Designing an antibody Fv against a Kitasatospora carrier domain

The target was a carrier domain-containing protein from Kitasatospora phosalacinea, and the sequence used may represent just one domain of it. The site combined helical surface with loops near both ends of the chain. Nothing here was measured: every structure and every effect is a prediction.

Target sequence: MPTTTPHEARTRLLAWVEANANAPADSTSPLVGTHAVLDSLALISLTLLIEELRGRAIDPEDYADLDRFSSVDNILRHYFTTDEQSDGAPGARA

Starting Fv: VH: QVQLQESGPGLVAPSQSLSITCTVSGFSLTSYGVNWVRQPPGKGLEWLGMIDYDGDTHYNSALKSRLSISKDNSKSQVFLKMNSLHTDDTARYYCARSNGTPIDYWGQGTTLTVSS VL: DIVLTQSPASLSASVGETVTITCRASGNLDSFVAWYQQKQGKSPQLLVYYANDLADGVPSRFSGSGSGTQYSLKINSLQPEDFGSYYCQHSYDYPYTFGGGTKLEIK

Here is the predicted structure of the unmutated complex.
């Protein structure tokens, strides 16, 4: 359960990306891969900001699929939409 | 199995206070937030407020001065208190779990009637 | 506070028809919109979150769409169990708010 609203998270993440990108960036700009607007050190620092805004660590298994970090929009979808402690999509049976 | 169950007084007089308890099971209040939502007879849903997993509270702007939400993590209970009741506060009151931002599991609700 | 305006307020349709319900917001919601179904005498149930993601167990005839300030819920090939009330709700900022609801009735 994030303590930060999606609006606050988007504002903070986007401001950070805009300040640290090597090109003009928006919420859809690629953050990973061959066209990424962030270098490797910036990407590591971004994951620390995500953890700060969430109030909890990123599950280490998430680093196996970097799509979660591919844009500010994808970060919001994967880390600020549902609680990762659930066993899947919302409404899952216990 | 995720469950939420509301328990309240049923009938109260105007100007009195409402206290409703939400008892949860199948999840921890240290991991999920809980919302309060009401529905007057024949009308729509109105968000009252919520308490998140770390204990921060947020309230409906119009009702904020009359509302208080608290919890006891060890008892798996969330509490709604509303002061200065009016007949317009007659409604079914739900507690419901946040899964991040959407509200995924709802209690059955408890009816409050405010009448002299 | 962000106000959600649902339309229509009520709708009559037959089994097998396709219906669309809309939700207009007074400010950008950035896809942080959920849709709930409430059958008569029951608690609401989550159908859609993040504008277009289906909650677990929801039939594929339900779909959500939209962005910014305009969002829609579409129900293809209505079934008898789909009649009831539908609500949009945003969670982009506090306070959360619900739309006024849409009552879907059998024609």

Numbering runs sequentially along each chain, without an antibody numbering scheme. Binder residues are labelled VH or VL, and unlabelled residues belong to the target. At the start, VH CDR-H3 lay along Thr81 to Asp83, while VL faced Pro6, His7, Arg10 and Arg77. Each step was compared with the working design, the best one up to that point.

Step 1. VH G100L and VL Y92W together raised predicted affinity. In CDR-H3, the glycine had only grazed the target, whereas leucine packed against Arg56 and the stretch from Phe80 to Asp83. In CDR-L3, tryptophan kept the tyrosine's contacts with Pro6 and His7 and also reached Arg10. Both larger side chains plausibly buried more surface, but the pose also shifted, and neither could take sole credit. Both entered the working design.

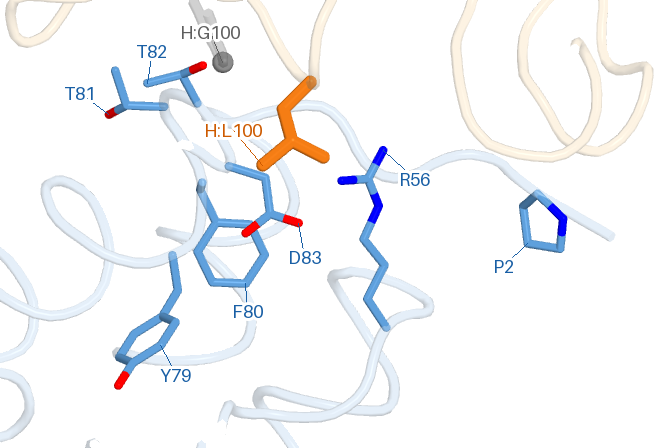
VH G100L beside Arg56 and Phe80 to Asp83, with the old side chain gray, the new one orange and target residues blue. Here and below, any dashes link polar atoms that lie close in one sampled model; the text counts only contacts that most of the models share.

Step 2. With VH N99T and P102A, predicted binding was sharply reduced. VH Asn99 had hydrogen-bonded to Thr82 and rested against Asp83, and VH Pro102 had packed on Thr82. The variant could not be placed reliably, so its contacts were unknown. Changing both residues may have unsettled CDR-H3, and the pair was discarded.

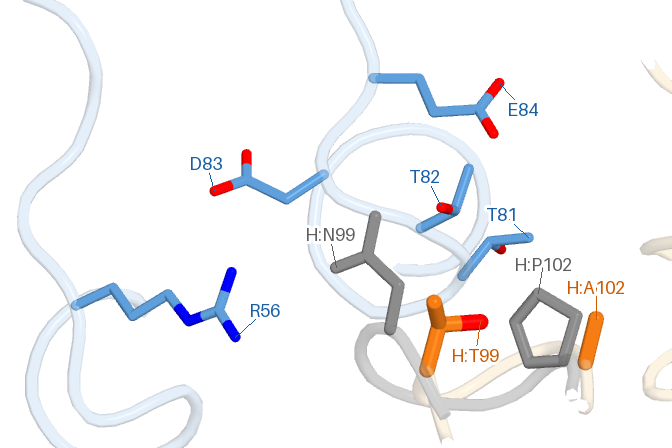
VH N99T and P102A laid onto the earlier design's pose, near Thr81, Thr82 and Asp83.

Step 3. The variant with VH Y53F, VH L100G and VL Y49L was expected to be a weaker binder. VH Phe53 gained packing on Thr3 and Arg56, but VH Gly100 made no lasting contact. In the framework, VL Tyr49 had packed on Thr81 and Thr82 and hydrogen-bonded to Glu84, while leucine hardly reached the target. The losses around Thr81 probably outweighed the gain, and none of the substitutions was kept.

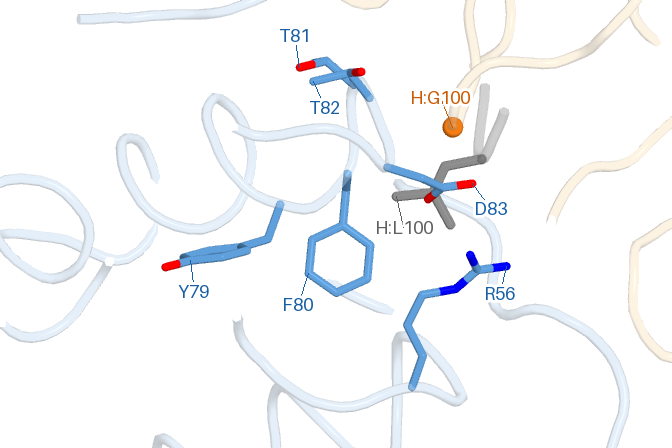
VH L100G with Arg56 and Phe80 to Asp83.

Step 4. VL W92F alone had a strongly negative predicted effect. The tryptophan had covered Pro6, His7 and Arg10, and with phenylalanine no dependable pose emerged. Aromatic character alone was evidently insufficient, perhaps because the smaller ring covered less of this helix. Tryptophan stayed.

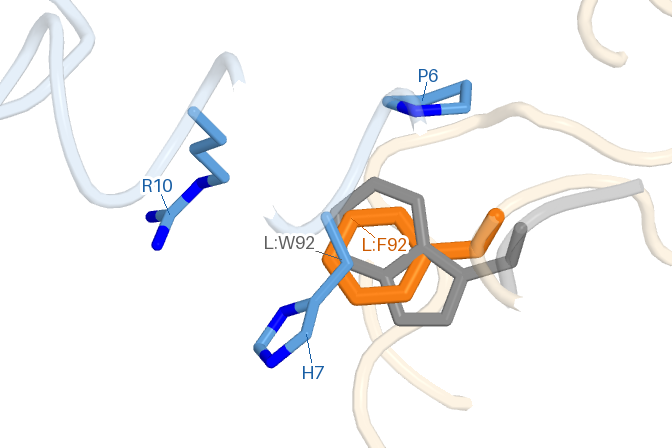
VL W92F beside Pro6, His7 and Arg10.

Step 5. Predicted affinity was lower with VH D54N, VH L100G and VL Y49L. In CDR-H2, VH Asn54 exchanged the aspartate's hydrogen bond to Thr3 for one to the Met1 backbone. The other two substitutions again stripped packing from Thr81 and Thr82. Their recurrence from step 3 cast suspicion on that pair without separating its members. The working design stood.

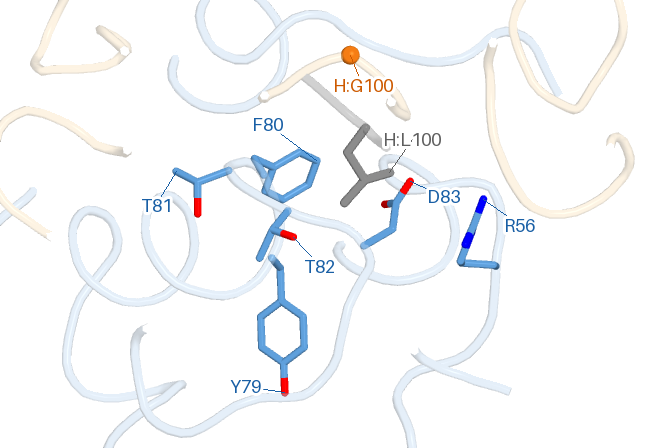
VH L100G against Arg56, Phe80, Thr81 and Thr82.

Step 6. Combining VH D54T, VL D53P and VL W92Y gave a design predicted to bind far worse. The original residues had supplied a hydrogen bond to Thr3, a salt bridge to Arg77 and packing on Arg10, respectively. No trustworthy pose remained. Proline cannot form a salt bridge, and tyrosine had not packed on Arg10 in the starting design, but the blame could not be divided. All were dropped.

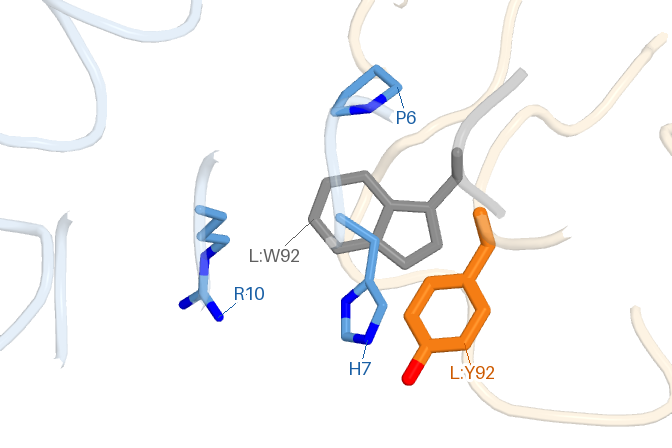
VL W92Y with Pro6, His7 and Arg10.

Step 7. For VH T101I, the predicted effect was negative. Threonine had packed on Pro6 and hydrogen-bonded to the Thr81 backbone. Isoleucine packed on both residues but lost the hydrogen bonding, and neighboring VH Leu100 lost contact with Arg56 and Asp83. The two side chains share a branched shape, so the hydroxyl probably mattered beside this exposed backbone. Threonine was retained.

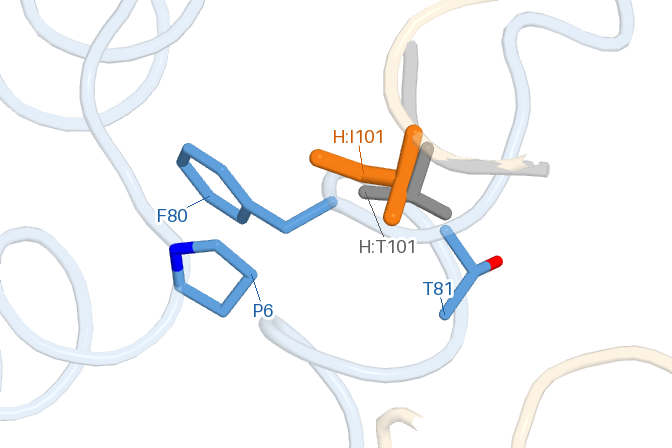
VH T101I near Pro6, Phe80 and Thr81.

Step 8. VL Y49N reduced predicted binding. Asparagine made a hydrogen bond to Thr82 but gave up the tyrosine's packing on Thr81 and Thr82 and its bond to Glu84. VH Leu100 also lost much of its packing. A small polar group apparently could not replace a broad ring here, so tyrosine remained.

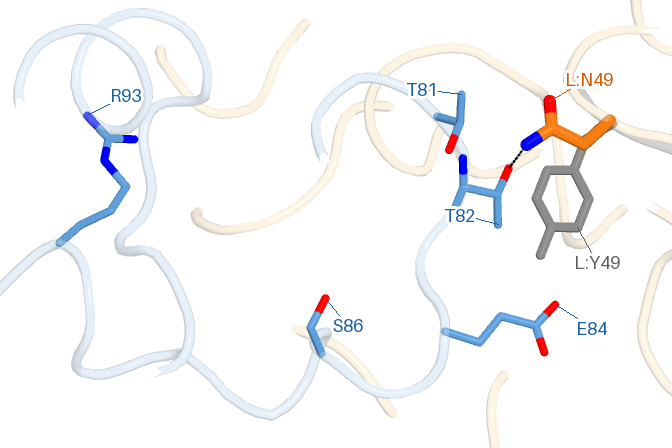
VL Y49N with Thr81, Thr82 and Glu84.

Step 9. Predicted binding was essentially unchanged by VL D30E in CDR-L1. Aspartate had formed a salt bridge with Arg10, whereas the longer glutamate simply packed against it. That exact ion pair therefore seemed dispensable, at least while the negative charge remained. The substitution was not adopted.

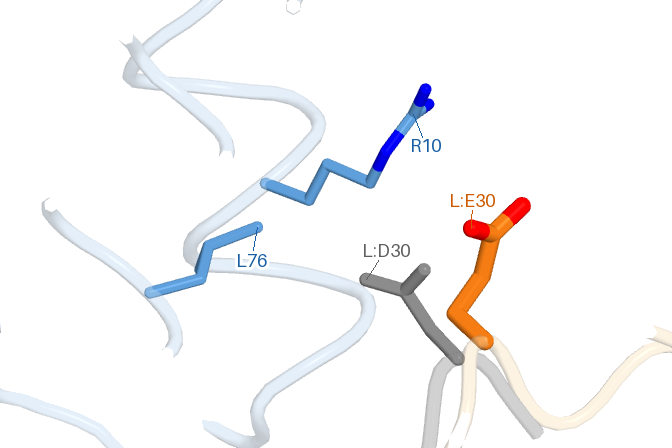
VL D30E beside Arg10 and Leu76.

Step 10. VH P102T improved predicted binding. Proline had packed on Thr82, while threonine hydrogen-bonded to the Thr81 backbone, including through its own main chain. Proline lacks a backbone NH, so replacing it supplied a donor as well as a hydroxyl. VH Thr101 also gained a bond to the Phe80 backbone. These gains seemingly outweighed the loss of CDR-H2 contacts with Thr3, and the substitution joined the working design.

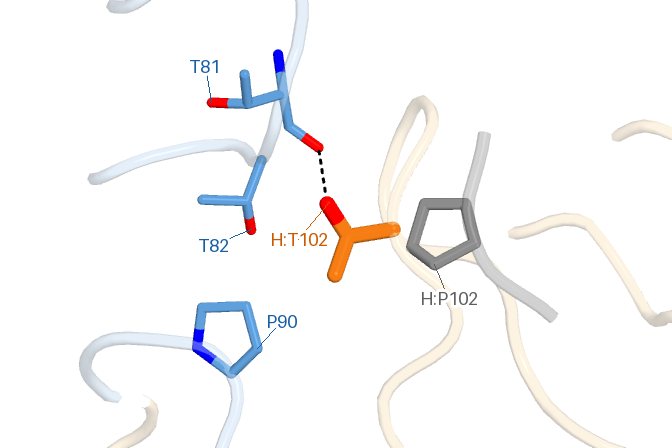
VH P102T near Thr81, Thr82 and Pro90.

Step 11. VH D54Q with VL Y49R was expected to be a much weaker binder. Glutamine packed on Thr3 and bonded to the Gly55 backbone, where aspartate had by now made little contact. Arginine, however, only brushed the threonines that VL Tyr49 had covered. The pose moved, and VH Asn99 lost its hold on Arg56 and Thr82. Loss of the ring was a plausible cause, as in step 8, though it was not isolated. Neither substitution was kept.

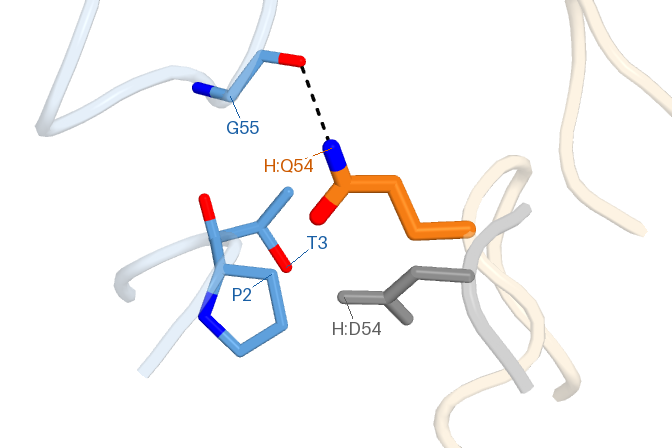
VH D54Q with Pro2, Thr3 and Gly55.

Step 12. VH Y53F, S98L and L100G left predicted affinity about the same. Phenylalanine packed on Gly55 and Arg56, where tyrosine had scarcely touched Gly55. Neither serine nor leucine at VH position 98 held a steady contact, and glycine again surrendered the packing of VH Leu100. Gains and losses may have cancelled, but the result showed that VH Leu100 was not indispensable. The working design did not change.

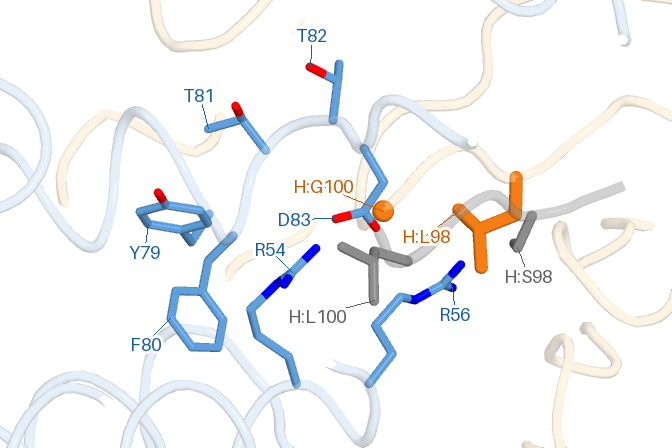
VH L100G and S98L near Arg56 and Phe80 to Asp83.

Step 13. With VH Y53F, D54N and S98L, the Fv was predicted to bind better. VH Phe53 again lay against Gly55 and Arg56, VH Asn54 bonded to the Met1 backbone, and VH Leu98 still had no steady target contact. Unlike in step 12, VH Leu100 was present, although it lost its contact with Arg56. The new CDR-H2 contacts may have paid off because packing along Phe80 to Asp83 survived. All three were carried forward, with their individual shares unresolved.

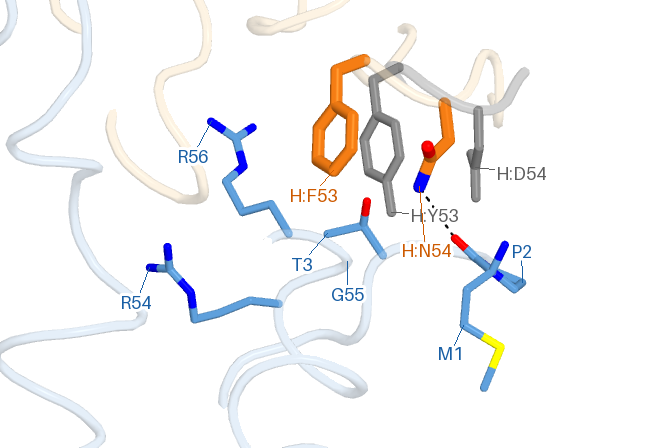
VH Y53F and D54N with Met1, Thr3, Gly55 and Arg56.

Step 14. Predicted affinity was far lower after VH S31F, Y32F and D104N. In CDR-H1, VH Ser31 had made a backbone hydrogen bond to Arg56 and VH Tyr32 had grazed Asp87, while in CDR-H3, VH Asp104 had packed on Pro90. The variant yielded no reliable pose, and those modest contacts did not identify a cause. It was set aside.

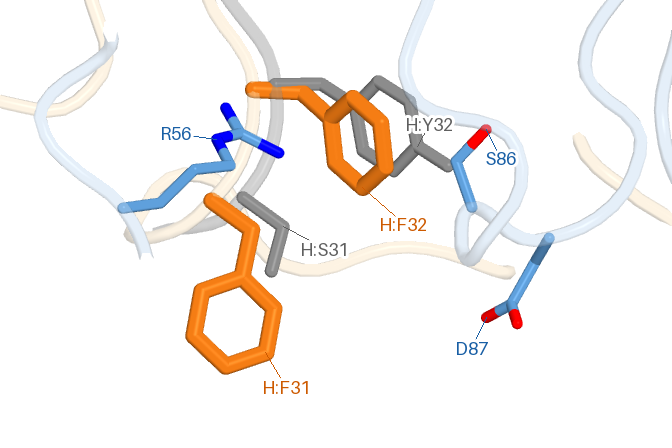
VH S31F and Y32F laid onto the earlier design's pose, near Arg56, Ser86 and Asp87.

Step 15. VH N99P greatly reduced predicted binding. Proline still packed on Thr82 but lost the asparagine's hydrogen bond to the Asp83 backbone. VH Leu100 also lost packing on Thr81, as did VH Thr102 and VL Tyr49 on Thr82. The rigid ring may have distorted the loop as well as removing a donor. Asparagine stayed.

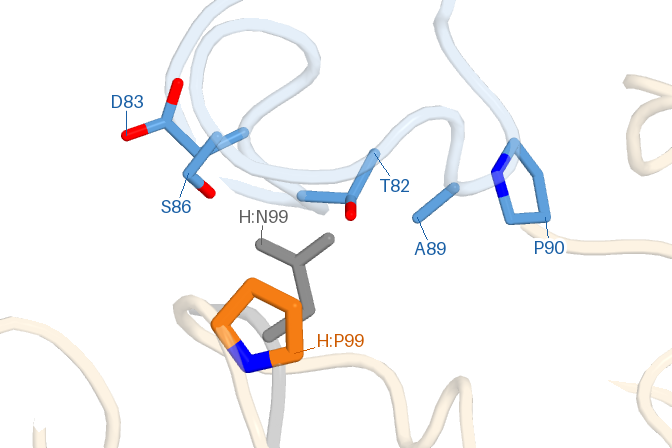
VH N99P beside Thr82 and Asp83.

Step 16. The predicted effect of VH G26S was neutral. Glycine and serine both made only glancing contact with Asp87, as suited a CDR-H1 position at the rim of the interface. Glycine was kept.

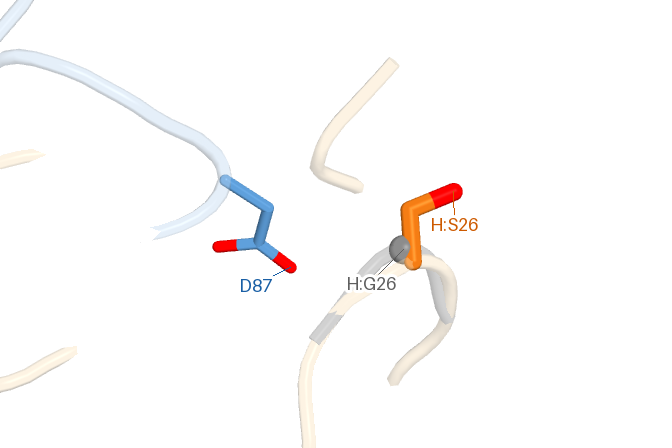
VH G26S near Asp87.

Step 17. VH D52K was predicted to bind worse. Both aspartate and lysine hydrogen-bonded to Thr3, so the contacts did not explain the decline. Reversing the charge near an arginine-rich site was one possible cause. The substitution was rejected.

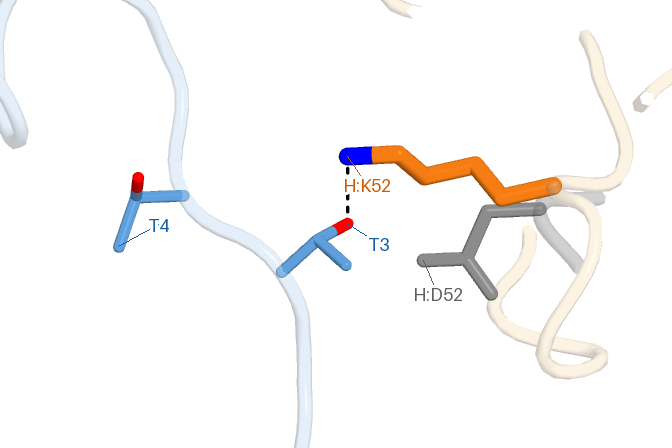
VH D52K with Thr3 and Thr4.

Step 18. VH D104G and VL Y94N together were expected to give a far weaker binder. Glycine lost the aspartate's packing on Pro90, and asparagine only skimmed Thr5, against which the tyrosine had rested. VH Thr102 also lost its packing on Thr82. New hydrogen bonds to Thr82 and Ser86 apparently did not compensate, and neither substitution was retained.

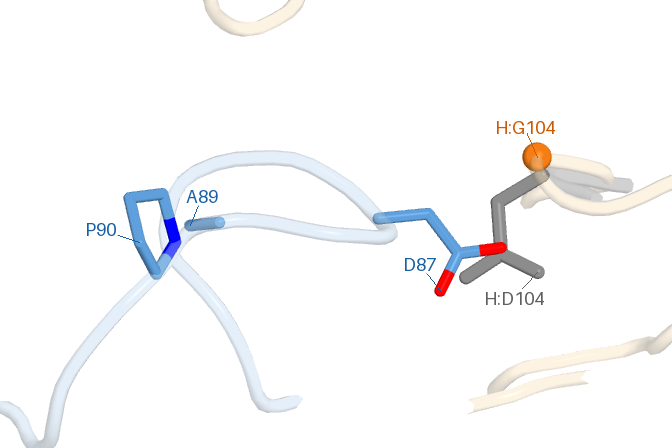
VH D104G near Asp87, Ala89 and Pro90.

The best design overall came from step 13 and carried VH Y53F, D54N, S98L, G100L and P102T, with VL Y92W. Its predicted affinity was far higher than at the start, and its interface was modelled with confidence.

Final Fv: VH: QVQLQESGPGLVAPSQSLSITCTVSGFSLTSYGVNWVRQPPGKGLEWLGMIDFNGDTHYNSALKSRLSISKDNSKSQVFLKMNSLHTDDTARYYCARLNLTTIDYWGQGTTLTVSS VL: DIVLTQSPASLSASVGETVTITCRASGNLDSFVAWYQQKQGKSPQLLVYYANDLADGVPSRFSGSGSGTQYSLKINSLQPEDFGSYYCQHSWDYPYTFGGGTKLEIK

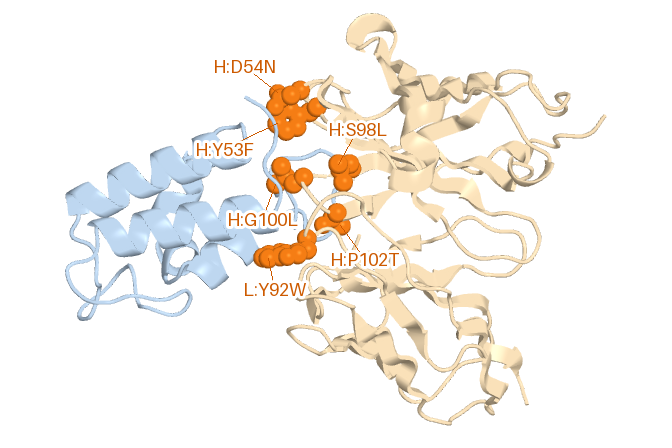
The whole final complex, with the target pale blue, the binder pale orange and side chains that differ from the start as orange spheres.

The predictions favored a close fit along Phe80 to Asp83. The target's backbone there called for hydrogen-bonding partners, supplied by VH Asn99, Thr101 and Thr102. Packing came from the broad ring of VL Tyr49 and from VH Leu100, whose benefit was never isolated. The helix bearing Pro6, His7 and Arg10 was best served by tryptophan at VL position 92.

Around this core, the favored design set acidic VL Asp30 and VL Asp53 against Arg10 and Arg77, VH Phe53 against Gly55 and Arg56, and polar VH Asp52 and VH Asn54 against Thr3 and Met1. The predictions argued against proline at VH 99, isoleucine at VH 101, lysine at VH 52 and smaller side chains at VL 49 or VL 92. Replacing VH Asp104 or VL Tyr94 also looked risky, although both were changed only alongside other substitutions.